# Side-chain replacements in a nanobody designed against an ImmA/IrrE family metallo-endopeptidase

The target was an ImmA/IrrE family metallo-endopeptidase from Ammonifex thiophilus.

Target sequence: MLAERVWHSVREVVSTRGLLHPCDLASCLGIAVERLPVGDTVQGILVGGRMLVVNSALSYPRQHAVVLHECGHRVLHGDRENRLFLEFRTFLSHGRKELEADLFALFYLLEWDRDSFFFDFGRDVFRFAGHYGLPGRAAAEALKVLAR

Starting nanobody, numbered sequentially along the chain: QVQLQESGGGLVMTGGSLRLSCAVSGRTSSLLVVAWFRQAPGKEREFVSGMILEVDIPYSADSVKDRFTISRDKTKNTVYLQMNSLKPEDTAVYYCAAISLDNGGPLISPSSYGYWGQGTQVTVSS

In silico complex, binder last:
């Protein structure tokens, strides 16, 4: 149910807006993105409900995942609350909304970076998610939809 | 109504150190970012170092990140810029600036900042 709901939301976004570069999707959703070096333990910071600071020290794949994670919150939750996206996703950052945002990012990337998923990762969703810095539990949820 | 007051500027020899202070007063609870900018003669105001206040996370321009450290003393409502290994090209007027709740735009852009101090001169001599 959770995975199917998020998958449907991603499909609706792509159907309505096209398969945009993650930063272009963010712009369409009213999220301004700025890349800054914000330390080793922080992935991103939502400042004032509308400015997403993405850690420029992250690899580009991981930066895309941070952008899409926040897009997921905007699409699924409508939230503009300040958010701190830590490098490690510990028990303090766990929650249904966080899992849904990670899953949104993963499903979007499976569409956007589809050739890499098939050719470079051999359709291994765990390796693919790891490449983008997304947690294994998001990959596990995605399999519930992908295995059908 | 936020006021910013810089202090600590002066003349220093190449390789020396200075610590700038920015005392913040007024309605400080609405502030999101405090940052330092500098302006050399004939040049545009440029970003030096800033701090995202809610999370105490610093960010700095590449040209100074190994030599300058921004910090904050919450009990004094003061933001500091520790400047080490100073070079002649660091000579400038240094400004403290702040973004409040409804400001927007790039955090390294002067136009994003709604509050400014008067500036303090830093001169690095050979």
């Amino acid at each position: 149910m959770l995975a199917e709901r998020v998958w449907h939301s991603v499909r609706e976004v792509v159907s309505t807006r096209g398969l945009l570069h993650p930063c272009d999707l963010a712009s369409c959703l009213g999220i301004a993105v700025e890349r800054l070096p914000v330390g080793d333990t922080v992935q991103g910071i939502l400042v004032g409900g509308r400015m997403l600071v993405v850690n420029s020290a992250l690899s580009y794949p991981r930066q895309h995942a941070v952008v899409l994670h926040e897009c997921g919150h905007r699409v699924l939750h409508g939230d503009r609350e300040n958010r701190l996206f830590l490098e490690f996703r510990t028990f303090l950052s766990h929650g249904r909304k966080e899992l849904e945002a990670d899953l949104f990012a993963l499903f979007y990337l499976l569409e956007w970076d589809r050739d890499s998923f098939f050719f470079d990762f051999g359709r291994d969703v765990f390796r693919f998610a790891g490449h983008y810095g997304l947690p294994g539990r998001a990959a596990a949820e995605a399999l519930k939809v992908l295995a059908r | 109504q936020v006021q910013l007051q810089e202090s600590g500027g002066g003349l220093v020899m190449t390789g020396g150190s200075l610590r700038l202070s920015c005392a913040v007063s007024g309605r400080t609870s609405s502030l999101l970012v405090v940052a330092w900018f500098r302006q050399a003669p004939g040049k545009e105001r440029e970003f030096v170092s800033g701090m995202i206040l809610e999370v105490d996370i610093p960010y700095s321009a590449d040209s100074v990140k190994d030599r300058f450290t921004i910090s904050r003393d919450k009990t004094k409502n003061t933001v500091y810029l520790q400047m080490n290994s100073l070079k002649p090209e660091d000579t400038a007027v240094y400004y403290c600036a702040a973004i409040s709740l409804d400001n927007g735009g790039p955090l390294i852009s002067p136009s994003s900042y709604g509050y400014w101090g008067q500036g303090t001169q830093v001169t690095v001599s050979s």

All structures and binding outcomes here are computed predictions, with no measured affinities behind them.

1. P58G+L101D raised predicted affinity over the starting design, and this candidate became the current lead. Binder Gly58 in CDR2 only grazed target Pro37, and Asp101 in CDR3, like the leucine before it, only grazed target Arg50. Binder Leu107 gained contact with target Met51. An acid near arginine was plausibly favorable, but neither replacement could be credited alone.

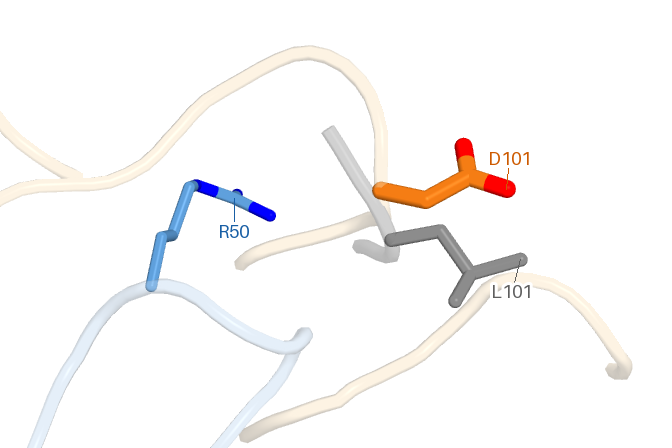
L101D beside target Arg50, with the old side chain in gray, the new one in orange and target residues in blue. Dashes in these pictures mark polar contacts in a single prediction; the text goes by what most predictions agree on, which may be fewer bonds.

2. With D101Y+L107Y, predicted affinity fell sharply, and the lead was kept. No reliable binding arrangement emerged. Binder Leu107 in CDR3 had hydrogen-bonded through its backbone to target Glu34 and rested against Glu34, Leu36, Met51 and Val53. Tyrosine may have been too large there, although the charge at binder position 101 was also lost.

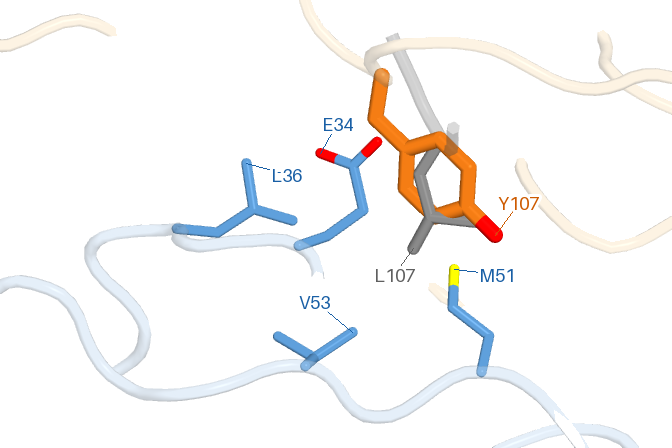
L107Y with target Glu34, Leu36, Met51 and Val53.

3. E54D+Y59N lowered predicted affinity steeply and was discarded. The complex could not be modelled with confidence. In the lead's CDR2, Glu54 had only skimmed target Asn82, whereas Tyr59 lay against target Leu36, making loss of the ring the likelier cause.

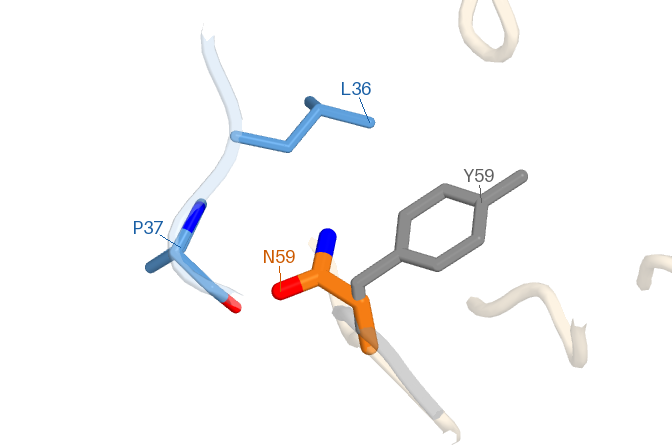
Y59N, laid onto the earlier design's pose, with target Leu36 and Pro37.

4. I57V left predicted affinity about level, so the lead stood. The smaller CDR2 side chain still met target Val38 and Ile45 but no longer reached Val42, and binder Leu107 lost target Met51. Both of those lost contacts appeared dispensable.

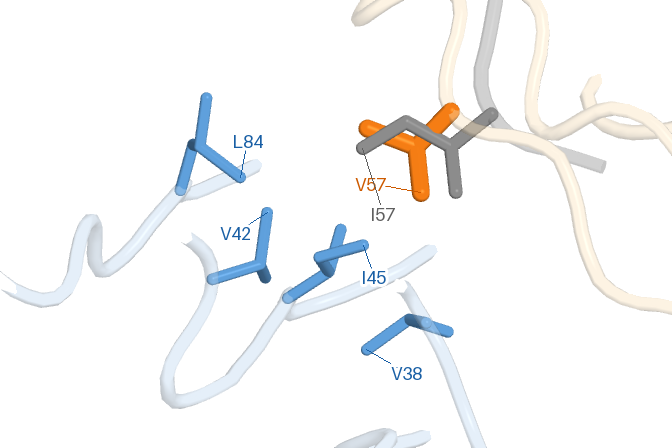
I57V with target Val38, Val42, Ile45 and Leu84.

5. After G104M, predicted affinity rose, and the candidate became the current lead. The CDR3 glycine had made only glancing contact with target Arg50 and Met51, whereas methionine settled against target Val47 and Met51, probably covering exposed nonpolar surface. The backbone hydrogen bond to Arg50 passed from binder Asn103 to Asp101, and binder Leu107 lost Met51.

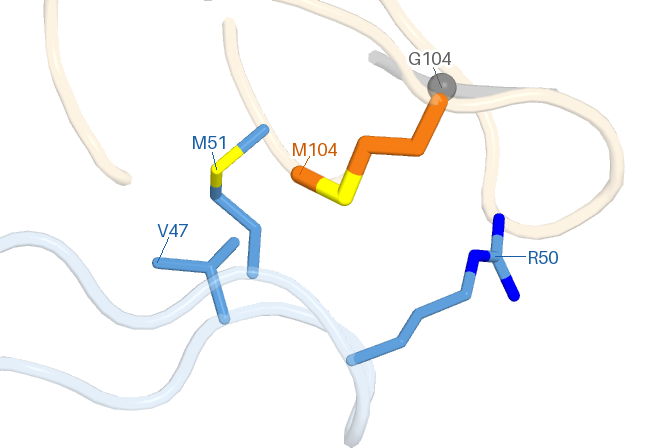
G104M with target Val47, Arg50 and Met51.

6. V55L+Y59R brought a large fall in predicted affinity and was set aside. The binder's placement became uncertain. Its Val55 in CDR2 had rested against target Ile45 and Leu84, and its Tyr59 against target Leu36. Either crowding by leucine or a charge beside Leu36 could have been responsible.

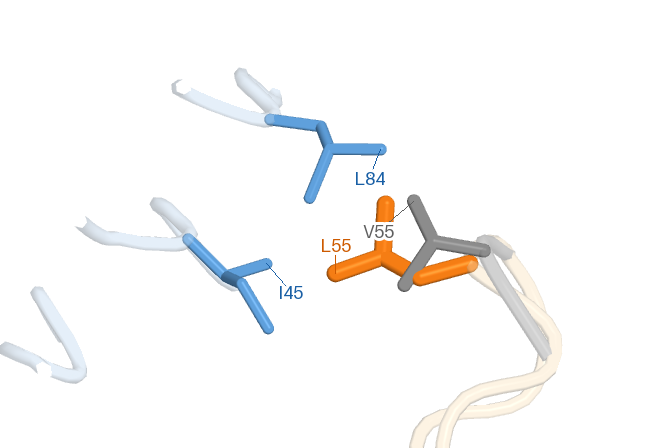
V55L, laid onto the earlier design's pose, with target Ile45 and Leu84.

7. E54D made no appreciable difference to predicted affinity and was not adopted. In this lead, binder Glu54 touched and hydrogen-bonded to target Asn82, while the shorter aspartate held no consistent contact. That bond seemed to matter little, which further implicated Y59N in candidate 3.

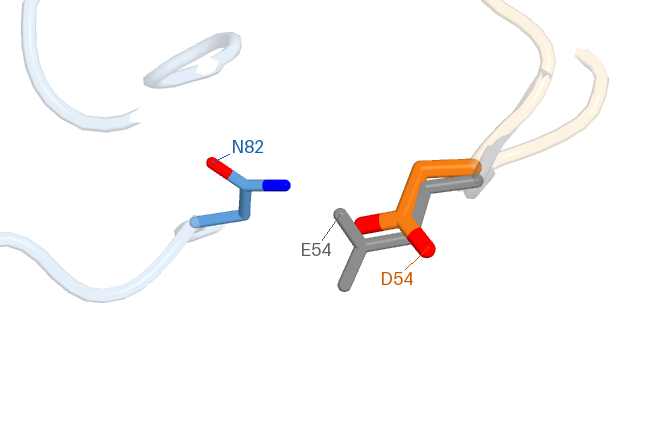
E54D beside target Asn82.

8. Under Y59S, predicted affinity dropped steeply, and the lead was retained. Binder Ser59 still touched target Leu36 and added a hydrogen bond to the backbone of target Pro37. The new bond apparently could not make up for the broad surface of the tyrosine ring.

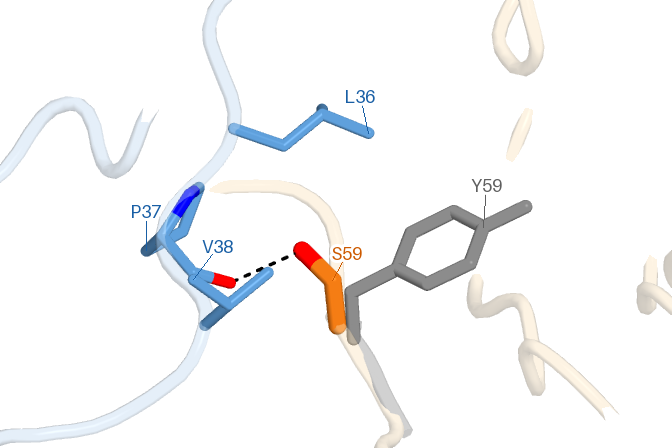
Y59S with target Leu36, Pro37 and Val38.

9. L32G+N103W sent predicted affinity far down and was dropped. No dependable pose was found. Binder Leu32 in CDR1 had covered target Val47 and Gly48, while Asn103 in CDR3 had only brushed target Arg50. The lost nonpolar cover and the bulk of tryptophan were both possible causes.

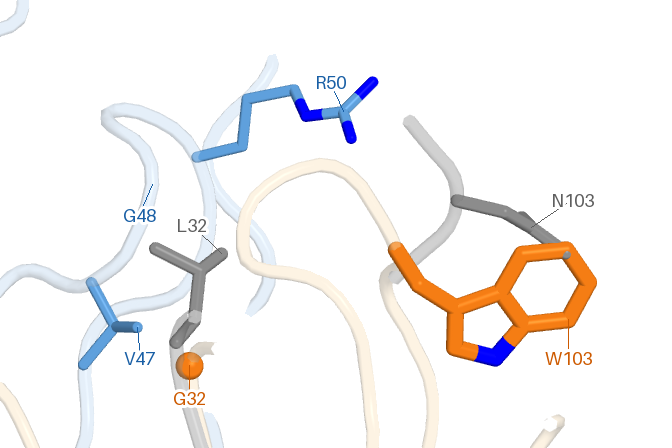
L32G+N103W with target Val47, Gly48 and Arg50.

10. Predicted affinity rose with M104L, which became the current lead. Binder Leu104 kept methionine's contacts with target Val47 and Met51 and also leaned against target Arg50, while binder Asp101 formed a salt bridge with that arginine. The branched, less flexible side chain may have helped hold Arg50 within the acid's reach.

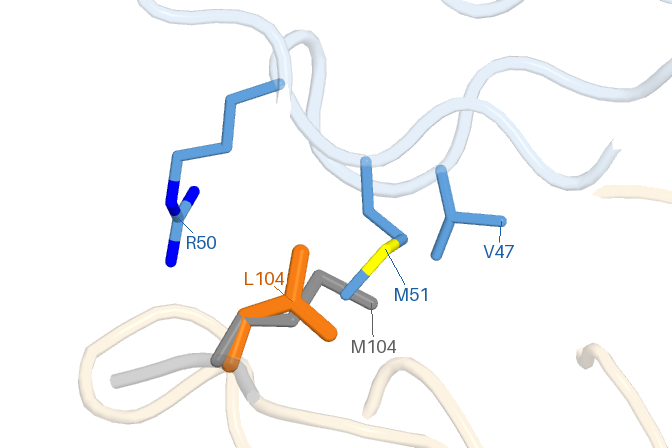
M104L with target Val47, Arg50 and Met51.

11. L107I cut predicted affinity sharply and was not kept. Binder Ile107 preserved the backbone hydrogen bond to target Glu34 and the contact with target Leu36, but no longer nestled against Glu34, and the salt bridge from binder Asp101 disappeared. New contacts of binder Ile57 with target Val42 and binder Tyr59 with target Pro37 did not compensate. Leucine's shape appeared to matter as well as its hydrophobicity.

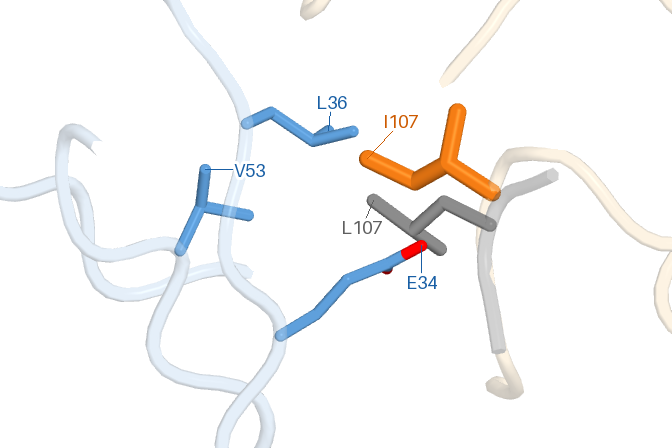
L107I with target Glu34, Leu36 and Val53.

12. For I57P, predicted affinity fell far below that of the lead, which stayed in place. Binder Pro57 reached target Ile45 but lost Val38, and binder Leu32 lost target Gly48. The tolerated valine had kept both Val38 and Ile45, suggesting that this position needed to span them, although proline may also have distorted the backbone.

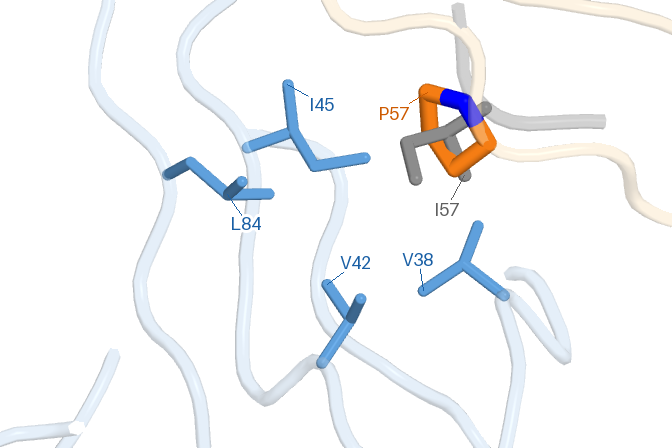
I57P with target Val38, Val42, Ile45 and Leu84.

13. G58V+L107K caused a steep fall in predicted affinity and was abandoned. No trustworthy complex was obtained. Binder Gly58 had scarcely met target Pro37 and Val38, whereas Leu107 had sat against target Glu34 and Leu36. Lysine's charge may have suited Leu36 poorly despite the nearby acid, or valine may have restricted the CDR2 backbone.

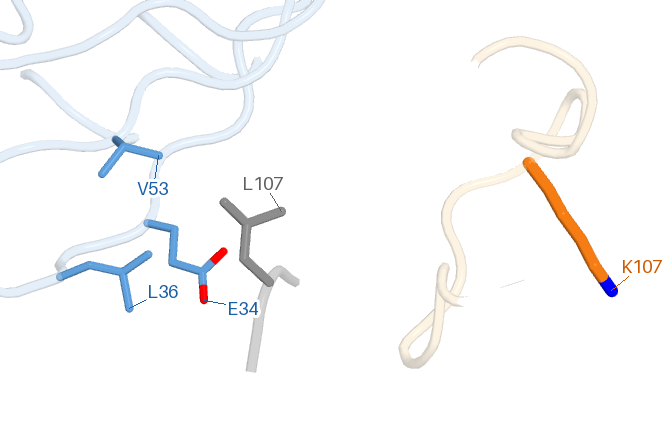
L107K, laid onto the earlier design's pose, with target Glu34, Leu36 and Val53.

14. With L32D+D102V, predicted affinity declined sharply, leaving the lead unchanged. Binder Asp32 kept target Val47 but lost Gly48. In CDR3, Val102 met target Val47, Gly48 and Met51, where aspartate had only skimmed Arg50, and Asn103 gained contact with Arg50. However, binder Leu104 lost Val47 and Arg50, and Asp101 lost its backbone hydrogen bond. Valine may have displaced Leu104, and a charge beside Val47 may have added to the cost.

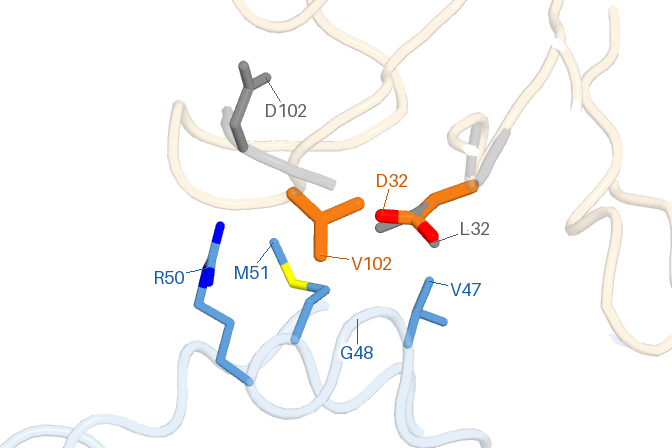
L32D+D102V, with the old binder laid onto the new pose, beside target Val47, Gly48, Arg50 and Met51.

15. G105L reduced predicted affinity by a wide margin and was not carried forward. The CDR3 glycine had lain just within reach of target Glu34 and Met51. Leucine made firmer contact with Met51, but binder Leu104 lost target Val47 and the Asp101 salt bridge broke. The loop probably depended on glycine's small size or backbone freedom.

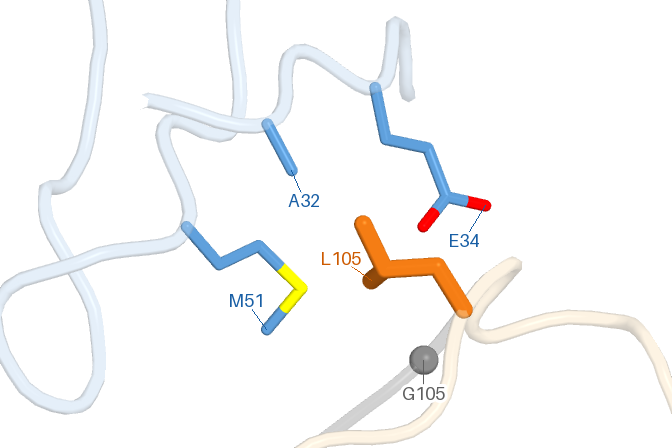
G105L with target Ala32, Glu34 and Met51.

16. Predicted affinity fell heavily with I57N+Y59N, and the lead remained. The binder could not be placed reliably. Its Ile57 had contacted target Val38 and Ile45, and its Tyr59 target Leu36. Small polar amides were probably poor partners for this nonpolar surface, though their separate effects were unknown.

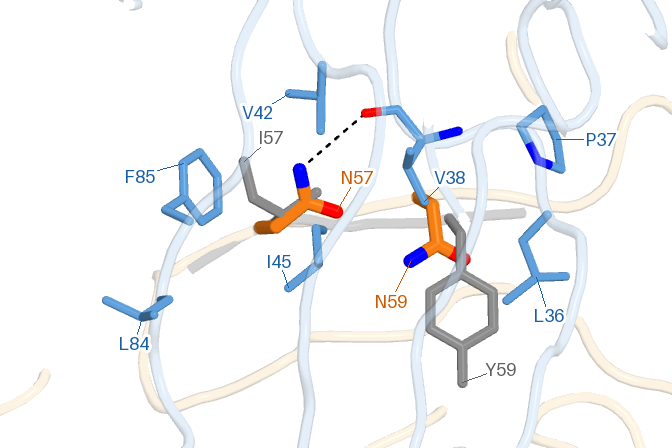
I57N+Y59N with target residues including Leu36, Val38, Val42 and Ile45.

17. E54H+G105V lowered predicted affinity and was not adopted. Binder His54 kept target Asn82 and added Val47, while binder Val105 met target Ala32 and Met51. Binder Asp101 lost both its hydrogen bond and its salt bridge to target Arg50, and Leu104 lost Val47. The resemblance to candidate 15 pointed to position 105, although histidine's effect was not isolated.

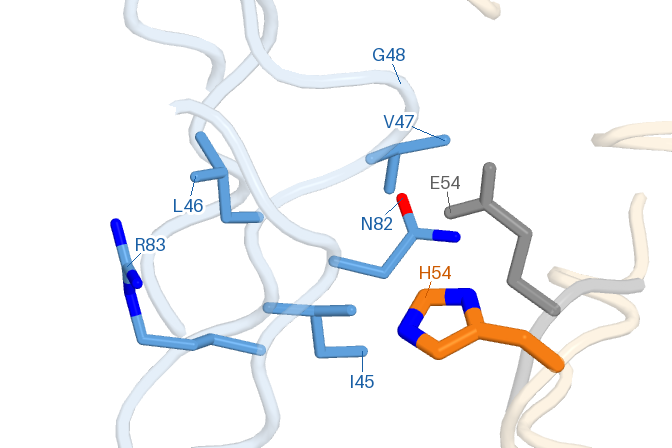
E54H with target residues including Ile45, Val47, Gly48 and Asn82.

Candidate 10 was the best design overall. It carried P58G+L101D+G104L relative to the start, with far higher predicted affinity and a confidently modelled interface.

Final nanobody: QVQLQESGGGLVMTGGSLRLSCAVSGRTSSLLVVAWFRQAPGKEREFVSGMILEVDIGYSADSVKDRFTISRDKTKNTVYLQMNSLKPEDTAVYYCAAISDDNLGPLISPSSYGYWGQGTQVTVSS

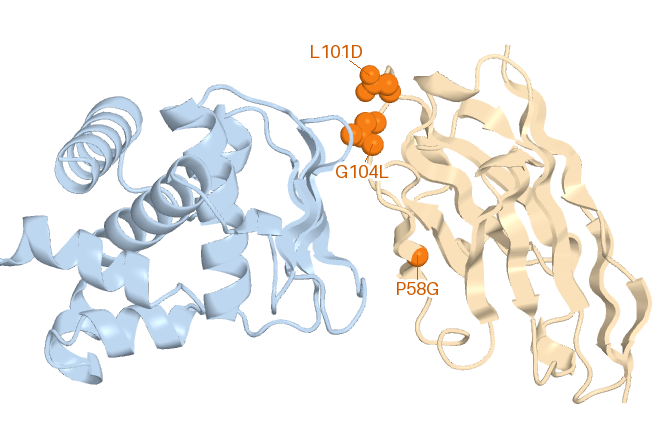
The final complex, with the target in pale blue, the binder in pale orange and side chains that differ from the start as orange spheres.

Overall, the predictions favored nonpolar cover of the target's strand residues, flanked by polar contacts to Glu34 and Arg50. In CDR3, they favored leucine at 104 against target Val47, Arg50 and Met51, aspartate at 101 paired with Arg50, and glycine at 105. At 107 they favored leucine, resting against target Glu34 and Leu36 with a backbone hydrogen bond to Glu34.

In CDR2, the preferred residues were tyrosine at 59 over target Leu36 and isoleucine or valine at 57 across target Val38 and Ile45. Binder Leu32, Ile52 and Val55 completed the cover of target Ile45, Val47, Gly48 and Leu84, although none was varied alone. Binder position 54 tolerated losing its contact with target Asn82.

The predictions disfavored serine at binder position 59, proline at 57, isoleucine at 107 and added bulk at 105. Every candidate with a polar or charged replacement on the hydrophobic surface around target Leu36 also lost predicted affinity, and extra contacts did not help when they came at the expense of those made by binder Asp101 and Leu104.